# Designing a minibinder for 2-oxoacid:ferredoxin oxidoreductase subunit gamma

Our target was the gamma subunit of an archaeal 2-oxoacid:ferredoxin oxidoreductase.

Target sequence: MELLPITVQRTEIRFAGSGGQGLIKLGIILAEAAMLDGKNVVQTQSYGAEARGGASRSDVILSDDQIDFPSVTSLDVLLAMNQESYDKYIGLLKPHGIVIFDSSNVKPALIGGIYQYGAPFTKIALELGGKIYANIVALGYFVALTKLVSKENVLKVLRKRLPKDSISKNLEAFERGYRLGCTR

Starting binder: DDDDDDDDDDDGVTYTIRLSKADGRNIVDLILRSPGGKMLIVRMIVSEKVDASFARNVLLKHRKEFRELLR

Here is the predicted structure of the unmutated complex.
């Protein structure tokens, strides 16, 4: 049995990695799924205009209770898709916080007091046809591991939000990540 | 300290507050845009009733934090 912290109180989550629309989309999907689960949610998106593919940050705060302030100050969960993001944000994890990292791109540091979970999201995405699926593989793993939102509502949002011409591959990506998260 | 308010007014950052509902839930969007084209969207989905006063108070209370996220 995995010993993951489960909280019904304010939970602060950051998705971080290479920039682009994929990380923002993950935050949007998670926030909508949490809304469908009946939670209070704050979701933050930032866009850089000049590089077009510039760095993006996707933060989500979930709570069964009122959210007192809308900014992430420290993290319950970090999803790190590359080494730079892991290194930059790992110090923001709370005691007993969780980092989920793409082991294809991240070598974790030895750090006490937190839980670290790696899986090869980019490698799996390449098997599905391209790196563009890596974020959704990671999302599936996140959902299974943390149980912060229901799988059913995440799938509903994926079908709503993702393009028809890629939905089949993205659903497979999610399921592959989800199965990995279930074995942890 | 008053330093916060002066910086906000001089930055050229624009603020938009949008109120809406979905699935019986109230949604507040705070949209900040910098002169350099960066954008921050903060979406709050709450169970309580919200109005423009609530949204404005959230913006004012957390102005520095939002500006840091926009940078």
């Amino acid at each position: 049995m995995e010993l993951l912290p489960i909280t019904v109180q304010r939970t602060e989550i950051r998705f971080a990695g290479s920039g682009g629309q994929g990380l923002i989309k993950l935050g949007i999907i998670l926030a909508e799924a949490a809304m469908l689960d009946g939670k209070n949610v704050v979701q933050t998106q930032s866009y850089g205009a000049e590089a077009r593919g510039g760095a993006s940050r996707s933060d989500v705060i979930l709570s069964d209770d009122q959210i007192d302030f809308p900014s992430v100050t420290s993290l319950d969960v970090l999803l790190a898709m590359n080494q730079e993001s892991y290194d930059k944000y790992i110090g923001l994890l709370k005691p007993h916080g969780i980092v989920i990292f793409d082991s294809s791109n991240v070598k974790p540091a030895l750090i006490g007091g937190i839980y670290q979970y790696g899986a090869p999201f980019t490698k799996i995405a390449l098997e599905l046809g391209g790196k563009i699926y890596a974020n959704i593989v990671a999302l599936g793993y996140f959902v299974a591991l943390t149980k912060l939102v229901s799988k059913e509502n995440v799938l509903k949002v994926l079908r709503k939000r993702l393009p028809k011409d890629s939905i089949s591959k993205n659903l497979e990506a999610f399921e592959r990540g989800y199965r990995l998260g279930c074995t942890r | 300290d008053d330093d916060d308010d002066d910086d906000d007014d001089d930055d050229g950052v624009t603020y938009t507050i949008r109120l809406s509902k979905a699935d019986g839930r109230n949604i507040v969007d705070l949209i900040l845009r910098s002169p350099g084209g960066k954008m921050l969207i903060v979406r709050m989905i709450v169970s309580e009733k919200v109005d423009a006063s609530f949204a404005r108070n959230v913006l004012l209370k957390h102005r520095k934090e939002f500006r840091e996220l926009l940078r």

Nobody measured binding here; every structure and outcome came from a computer prediction.

## A binder loop and the strands beside it

The first candidate carried p.Gly36Val, at a binder loop glycine that only grazed target Ala49. It was predicted to bind far more weakly, and could not be placed reliably on the target. Perhaps the loop needed a backbone shape that glycine adopts easily and branched valine resists.

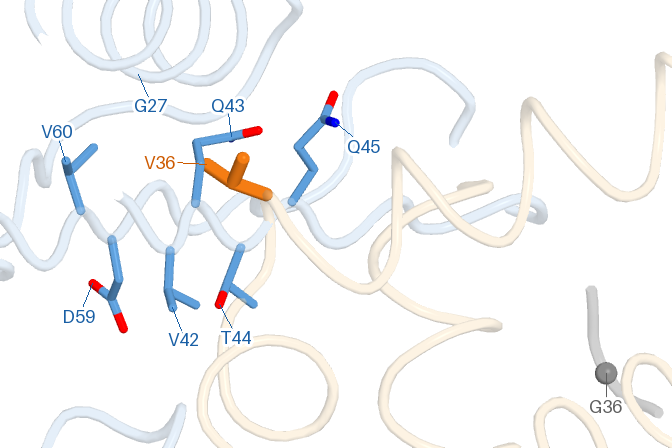
The p.Gly36Val swap laid onto the parent's pose, with the old side chain gray, the new one orange, and target residues, including Val42 to Gln45, blue. Each close-up shows one of several predicted models, with close polar atoms joined by dashes; the description keeps to bonds found in a majority of the models.

Next came p.Arg25Phe, p.Leu40Ala and p.Val46Glu. Binder Arg25 had rested on target Met35 and hydrogen-bonded to target Asn40 and the Lys39 backbone; binder Leu40 had touched target Thr44, and binder Val46 had skimmed target Asn40. Predicted affinity decreased, and the binding position became uncertain. Phenylalanine cannot supply arginine's hydrogen bonds, though any of the swaps could have contributed.

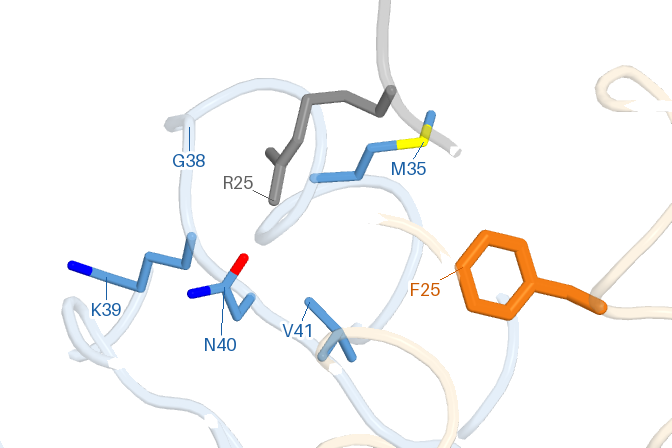
The p.Arg25Phe swap on the parent's pose, with target Met35, Lys39 and Asn40.

## The binder's helix and third strand

Another candidate combined p.Asp23Asn, p.His62Asn and p.Glu65Trp. Binder loop residue Asp23 had brushed target Met35 and Leu36. On the binder's helix, His62 had leaned on target Phe69 and Pro70, while Glu65 hardly reached target Ser71.

This candidate was predicted to bind more tightly and became the parent sequence for further swaps. Binder Asn23 settled against target Met35 and Leu36, binder Asn62 kept only target Pro70, and binder Trp65 covered target Pro70 and Ser71. Closer packing at both patches may have helped, but we could not single out one swap.

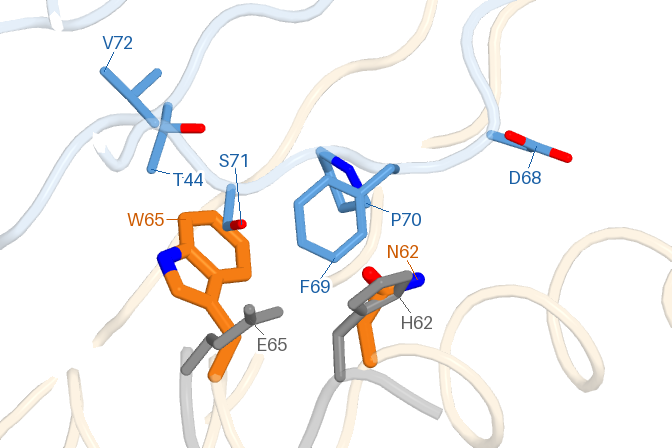
The p.His62Asn and p.Glu65Trp swaps, with target Phe69, Pro70 and Ser71.

Onto that parent went p.Val42Gln, p.Arg43Leu and p.Glu48Tyr. Binder Val42 had lightly touched target residues 42 to 44 and Pro70, and binder Glu48 had met target Gln66. Binder Arg43 had paired backbones with target Gln43, near the similarly charged target Arg161. The result was far inferior by the score, and no dependable complex emerged to show why.

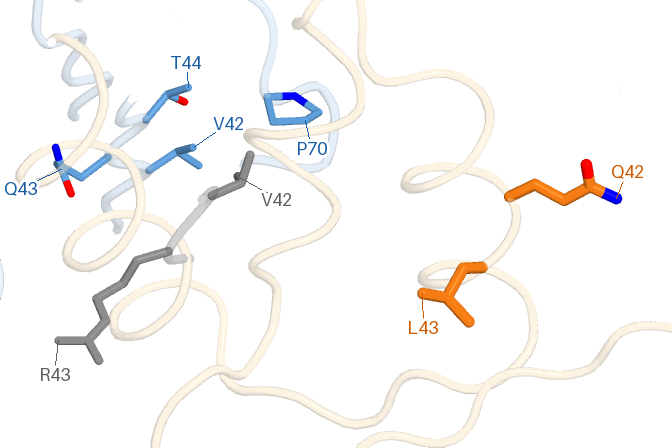
The p.Arg43Leu and p.Val42Gln swaps on the parent's pose, with target Val42, Gln43, Thr44 and Pro70.

What about p.Arg43Gln alone, removing the positive charge near target Arg161? Predicted affinity decreased sharply, leaving no trustworthy binding position. Glutamine can make the same backbone hydrogen bond, so the contacts did not explain the loss.

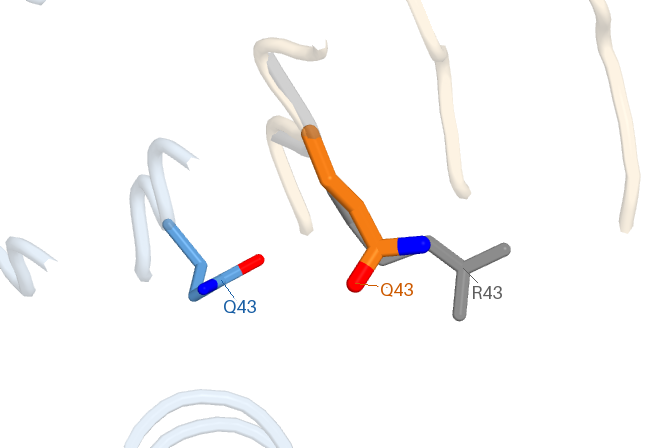
The p.Arg43Gln swap beside target Gln43.

## Target Met35 and the paired strands

Then came p.Arg25Val. In the parent sequence, this second-strand arginine lay against target Met35 and hydrogen-bonded to target Asn40 and the backbones of Met35 and Lys39. The swap was predicted to be very harmful, and the binder's placement became doubtful. Valine suits strands, but probably lacked the reach and hydrogen-bond donors useful here.

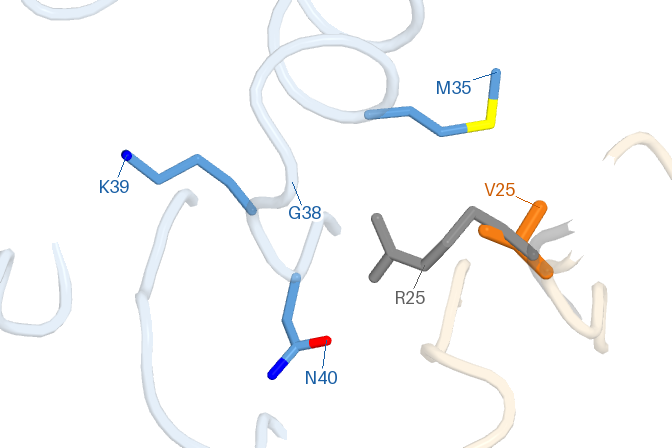
The p.Arg25Val swap on the parent's pose, with target Met35, Lys39 and Asn40.

With p.Arg43Lys, the residue paired with target Gln43 stayed positive. This candidate was predicted to bind more weakly. The backbone bond survived and the close approach to target Arg161 vanished; binder Trp65 gained target Val72, while binder Asn23 lost target Leu36. Charge alone apparently could not stand in for arginine.

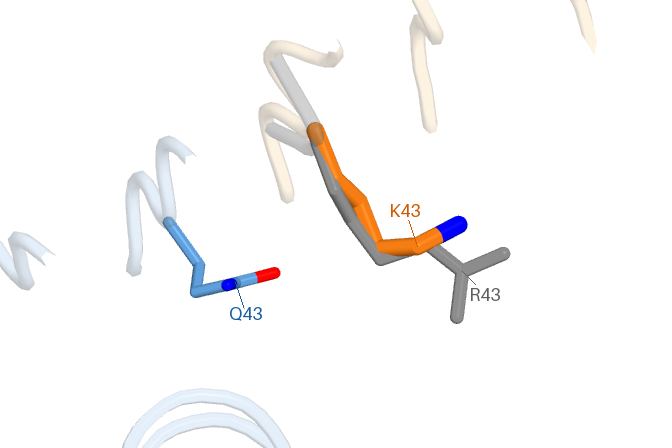
The p.Arg43Lys swap beside target Gln43.

The next candidate joined p.Leu40Phe to two reversions, p.Asn62His and p.Trp65Glu. The outgoing leucine had touched target Thr44, the asparagine target Pro70, and the tryptophan target Pro70 and Ser71. It was inferior by the score.

Binder Phe40 spread over target Thr44 to Ser46, binder His62 regained target Phe69, and binder Glu65 made only glancing contact. The binder shifted, and its Arg25 lost the bond to target Asn40. Either the new ring or the reverted helix could have been responsible.

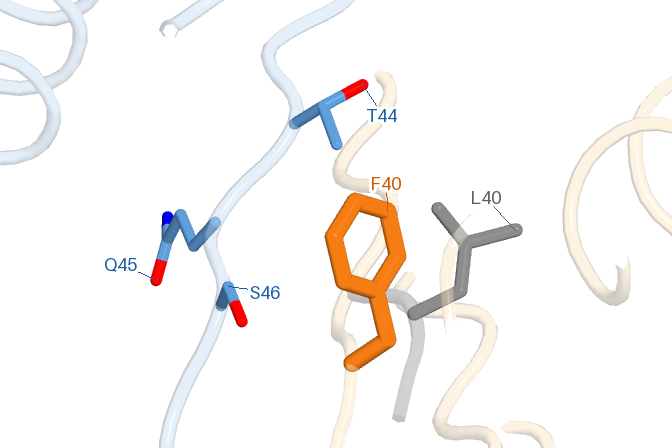
The p.Leu40Phe swap, with target Thr44, Gln45 and Ser46.

Consider next p.Val42Leu, p.Ile45Leu and p.Trp65His. Binder Val42 had grazed the target's strand and Pro70, binder Ile45 had nestled against target Met35 and Val41, and binder Trp65 had covered target Pro70 and Ser71. Together the swaps were predicted to be harmful.

Binder Leu42 reached target Pro70, binder Leu45 kept its predecessor's contacts, and binder His65 touched target Phe69 and hydrogen-bonded to target Ser71. Binder Arg25 again lost its bond to target Asn40, one possible cost among several.

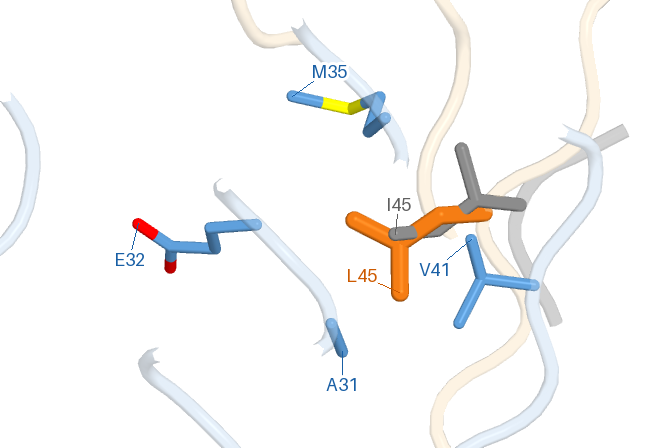
The p.Ile45Leu swap, with target Ala31, Glu32, Met35 and Val41.

We then saw p.Leu40Phe by itself, replacing the leucine on target Thr44. Predicted affinity decreased. The ring added target Gln45 and Ser46, and binder Arg25 gained a bond to the target Gly38 backbone. Those gains did not explain the result; perhaps the rigid ring fitted this polar stretch poorly.

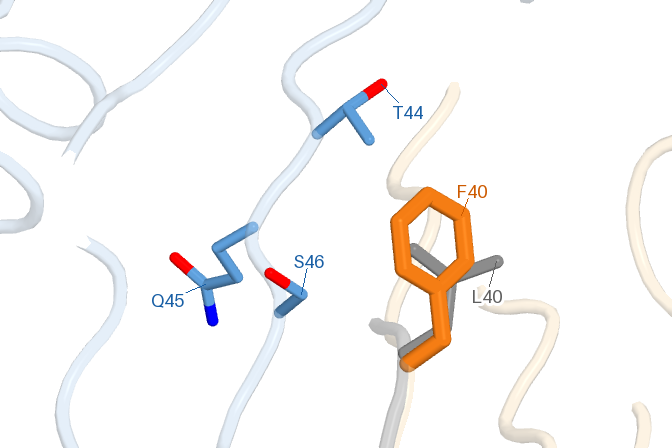
The p.Leu40Phe swap beside target Thr44 to Ser46.

## The ends of the binder's third strand

Just past the strand, p.Glu48Gly removed a loop side chain that had rested on target Gln66. The candidate was far inferior by the score, with no reliable placement. Losing that contact, loosening the loop, or both might have mattered.

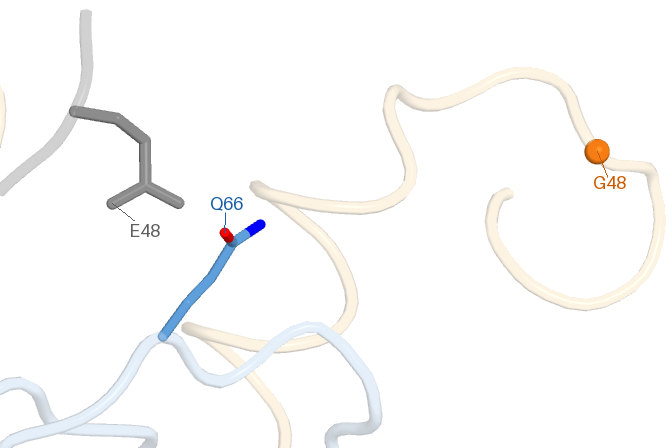
The p.Glu48Gly swap on the parent's pose, with target Gln66.

Another candidate brought p.Arg25Tyr, p.Arg43Phe and p.Val46Leu. These replaced, respectively, the arginine bonded to target Met35, Lys39 and Asn40, the arginine paired with target Gln43, and the valine skimming target Asn40. It was predicted to bind much more weakly, and the complex was unresolved. Earlier single swaps made both arginine losses plausible causes.

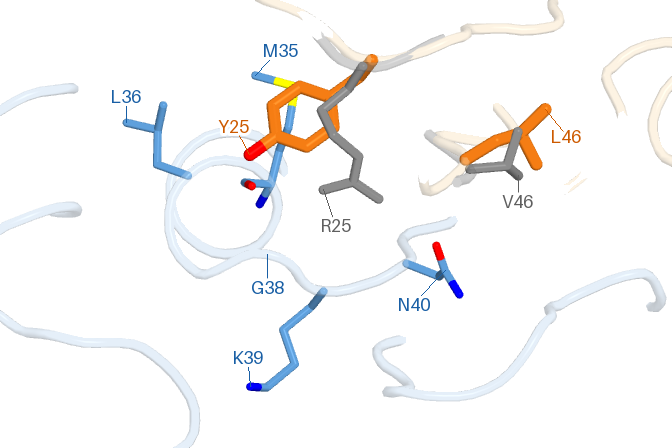
The p.Arg25Tyr and p.Val46Leu swaps on the parent's pose, with target Met35, Lys39 and Asn40.

Near the strand's beginning, p.Met39Gln replaced a methionine that lay against target Tyr47 and paired with its backbone. Predicted affinity decreased steeply, and the binder found no convincing position. Glutamine is similar in length but polar, suggesting that the aromatic ring favored a greasy neighbor.

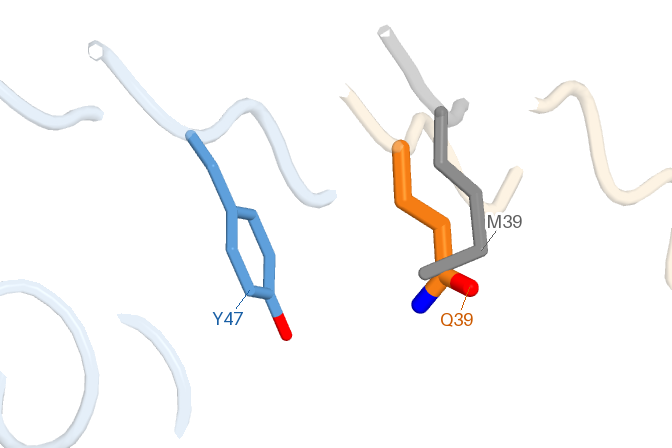
The p.Met39Gln swap beside target Tyr47.

Then came p.Lys38Arg, p.Leu40Phe and p.Ser53Gly. Binder Lys38 had brushed target Tyr47 to Ala49, binder Leu40 had touched target Thr44, and binder Ser53 had no lasting partner. The combination was predicted to be harmful. Binder Arg38 formed a salt bridge with target Glu50, and binder Phe40 met target Thr44 and Ser46. The phenylalanine, or glycine's tendency to destabilize helices, may have outweighed any benefit from the bridge.

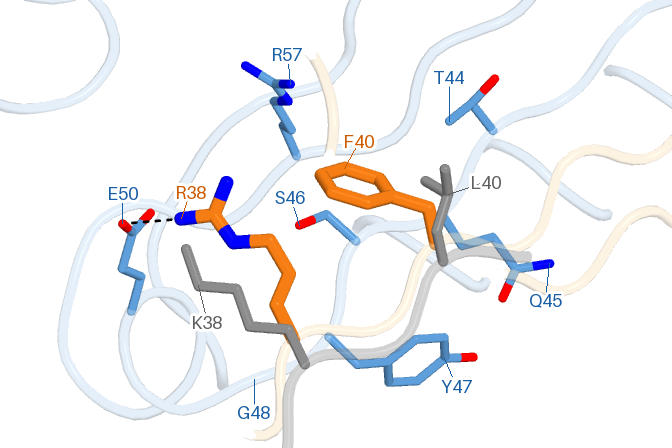
The p.Leu40Phe and p.Lys38Arg swaps, with target Thr44, Ser46, Tyr47 and Glu50.

## The target's strand and its loop around Pro70

In p.Leu40Arg, p.Glu48Ala and p.Phe66Tyr, the old residues had touched target Thr44, Gln66 and Pro70, respectively. This candidate was inferior by the score.

Binder Arg40 hydrogen-bonded to target Ser46 but approached the positive target Arg57. Binder Tyr66 bonded to the backbone of target Pro70, while binder Trp65 left that proline and binder Ala48 held no steady contact. Repulsion and lost packing plausibly cost more than the new bonds returned.

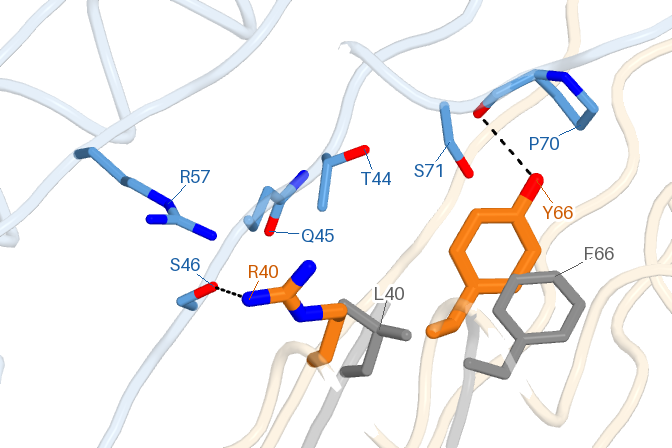
The p.Leu40Arg and p.Phe66Tyr swaps, with target Thr44, Ser46, Arg57 and Pro70.

What of p.Arg43Thr, p.Met44Leu and p.Phe54Tyr? The arginine had paired with target Gln43, the methionine had leaned on target Val42, and the phenylalanine had hardly reached target Gln66. The set was predicted to be harmless, about level with the parent sequence, and was not carried forward.

Binder Thr43 and Leu44 kept those strand contacts, and binder Tyr54 hydrogen-bonded to target Gln66 and Asp68. The helix gained packing, while binder Arg25 lost its bonds to target Lys39 and Asn40. Gains may have balanced losses, and binder Arg43 appeared replaceable in this setting, perhaps because threonine suits strands.

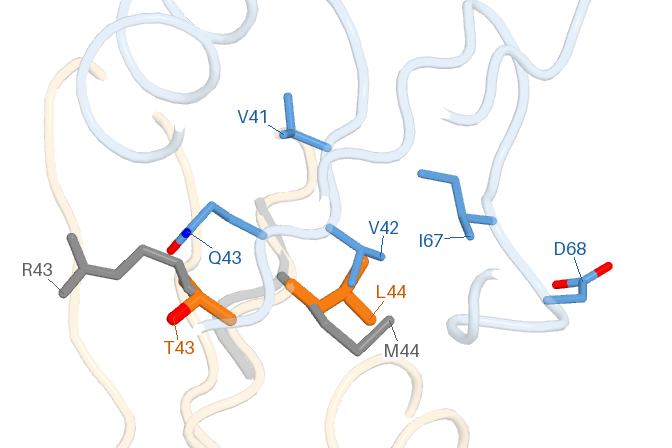
The p.Arg43Thr and p.Met44Leu swaps, with target Val42, Gln43 and Asp68.

The p.Phe54Tyr swap returned alongside p.Ile45Val and p.Asn62Ile. Binder Phe54 had grazed target Gln66, binder Ile45 had met target Met35 and Val41, and binder Asn62 had touched target Pro70. Predicted affinity decreased, and the placement was uncertain. The shorter valine might have left a hydrophobic gap, but its effect was not isolated.

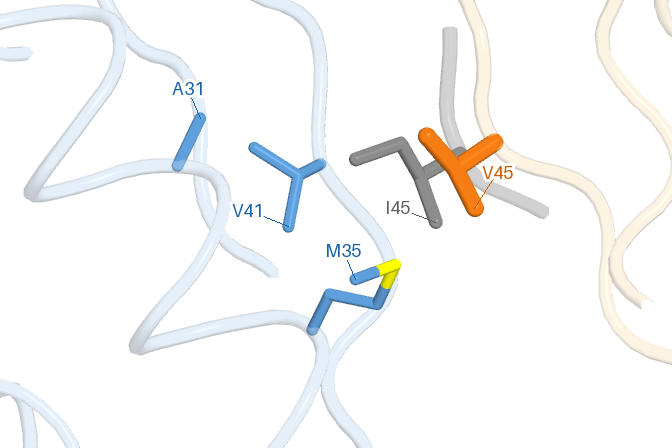
The p.Ile45Val swap on the parent's pose, with target Ala31, Met35 and Val41.

On its own, p.Val46Leu lengthened the third-strand residue that had skimmed target Asn40. Predicted affinity increased greatly, and this became the parent sequence.

The leucine itself still made only faint contact. Elsewhere, binder Val50 gained target Gln66, and binder Phe54 gained target Gln66 and Asp68. Binder Arg43 no longer sat close to target Arg161, while binder Asn23 lost target Leu36 and binder Trp65 lost target Pro70. The benefit may have been indirect, through a resettling of the binder's adjoining loop and helix.

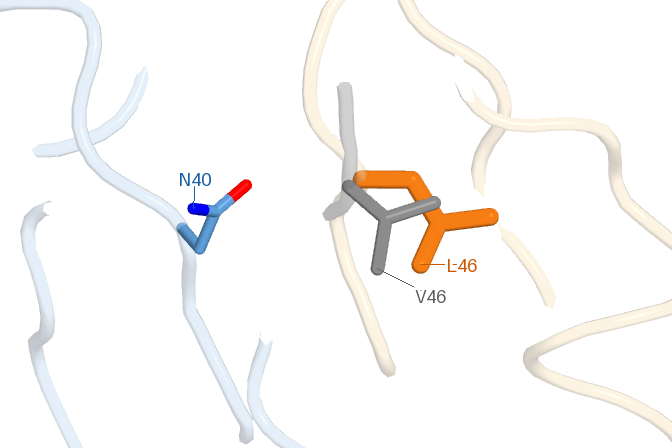
The p.Val46Leu swap beside target Asn40.

## The whole interface

That candidate was the best overall. Carrying p.Asp23Asn, p.Val46Leu, p.His62Asn and p.Glu65Trp, it was predicted to bind far more tightly than the start, with a confidently modelled interface.

Final binder: DDDDDDDDDDDGVTYTIRLSKANGRNIVDLILRSPGGKMLIVRMILSEKVDASFARNVLLKNRKWFRELLR

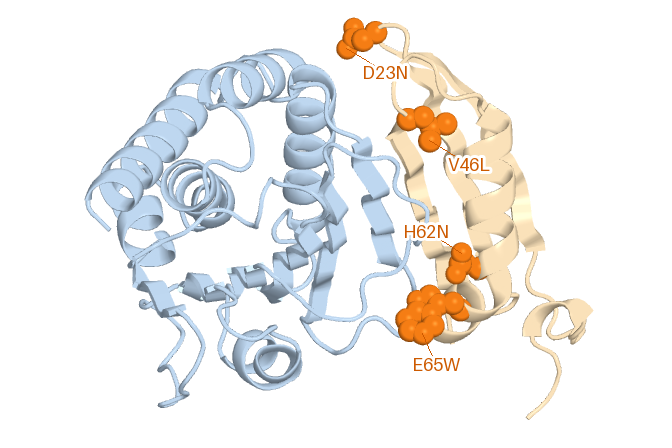
The final complex, with the target pale blue, the binder pale orange, and side chains that differ from the start as orange spheres.

So what did this target want? The predictions favored a paired strand, with the backbones of binder Met39, Ile41, Arg43 and Ile45 bonded to target Tyr47, Gln45, Gln43 and Val41. Along that binder strand they favored hydrophobic Met39 and Ile45, leucine at 40 and 46, and arginine over lysine or glutamine at 43. Beside it, binder Arg25 supplied long-reaching hydrogen bonds to the target's backbone.

They also favored a binder helix lying along the target loop from Gln66 to Thr73, using hydrophobic Phe54, Val58, Leu59, Trp65 and Phe66 with polar Asn62, though none was tested alone.

The binder changes to avoid, by these predictions, were valine at 25 or 36, glutamine at 39, phenylalanine at 40 and glycine at 48. Extra contacts alone were a poor guide, since several candidates gained them and lost predicted affinity.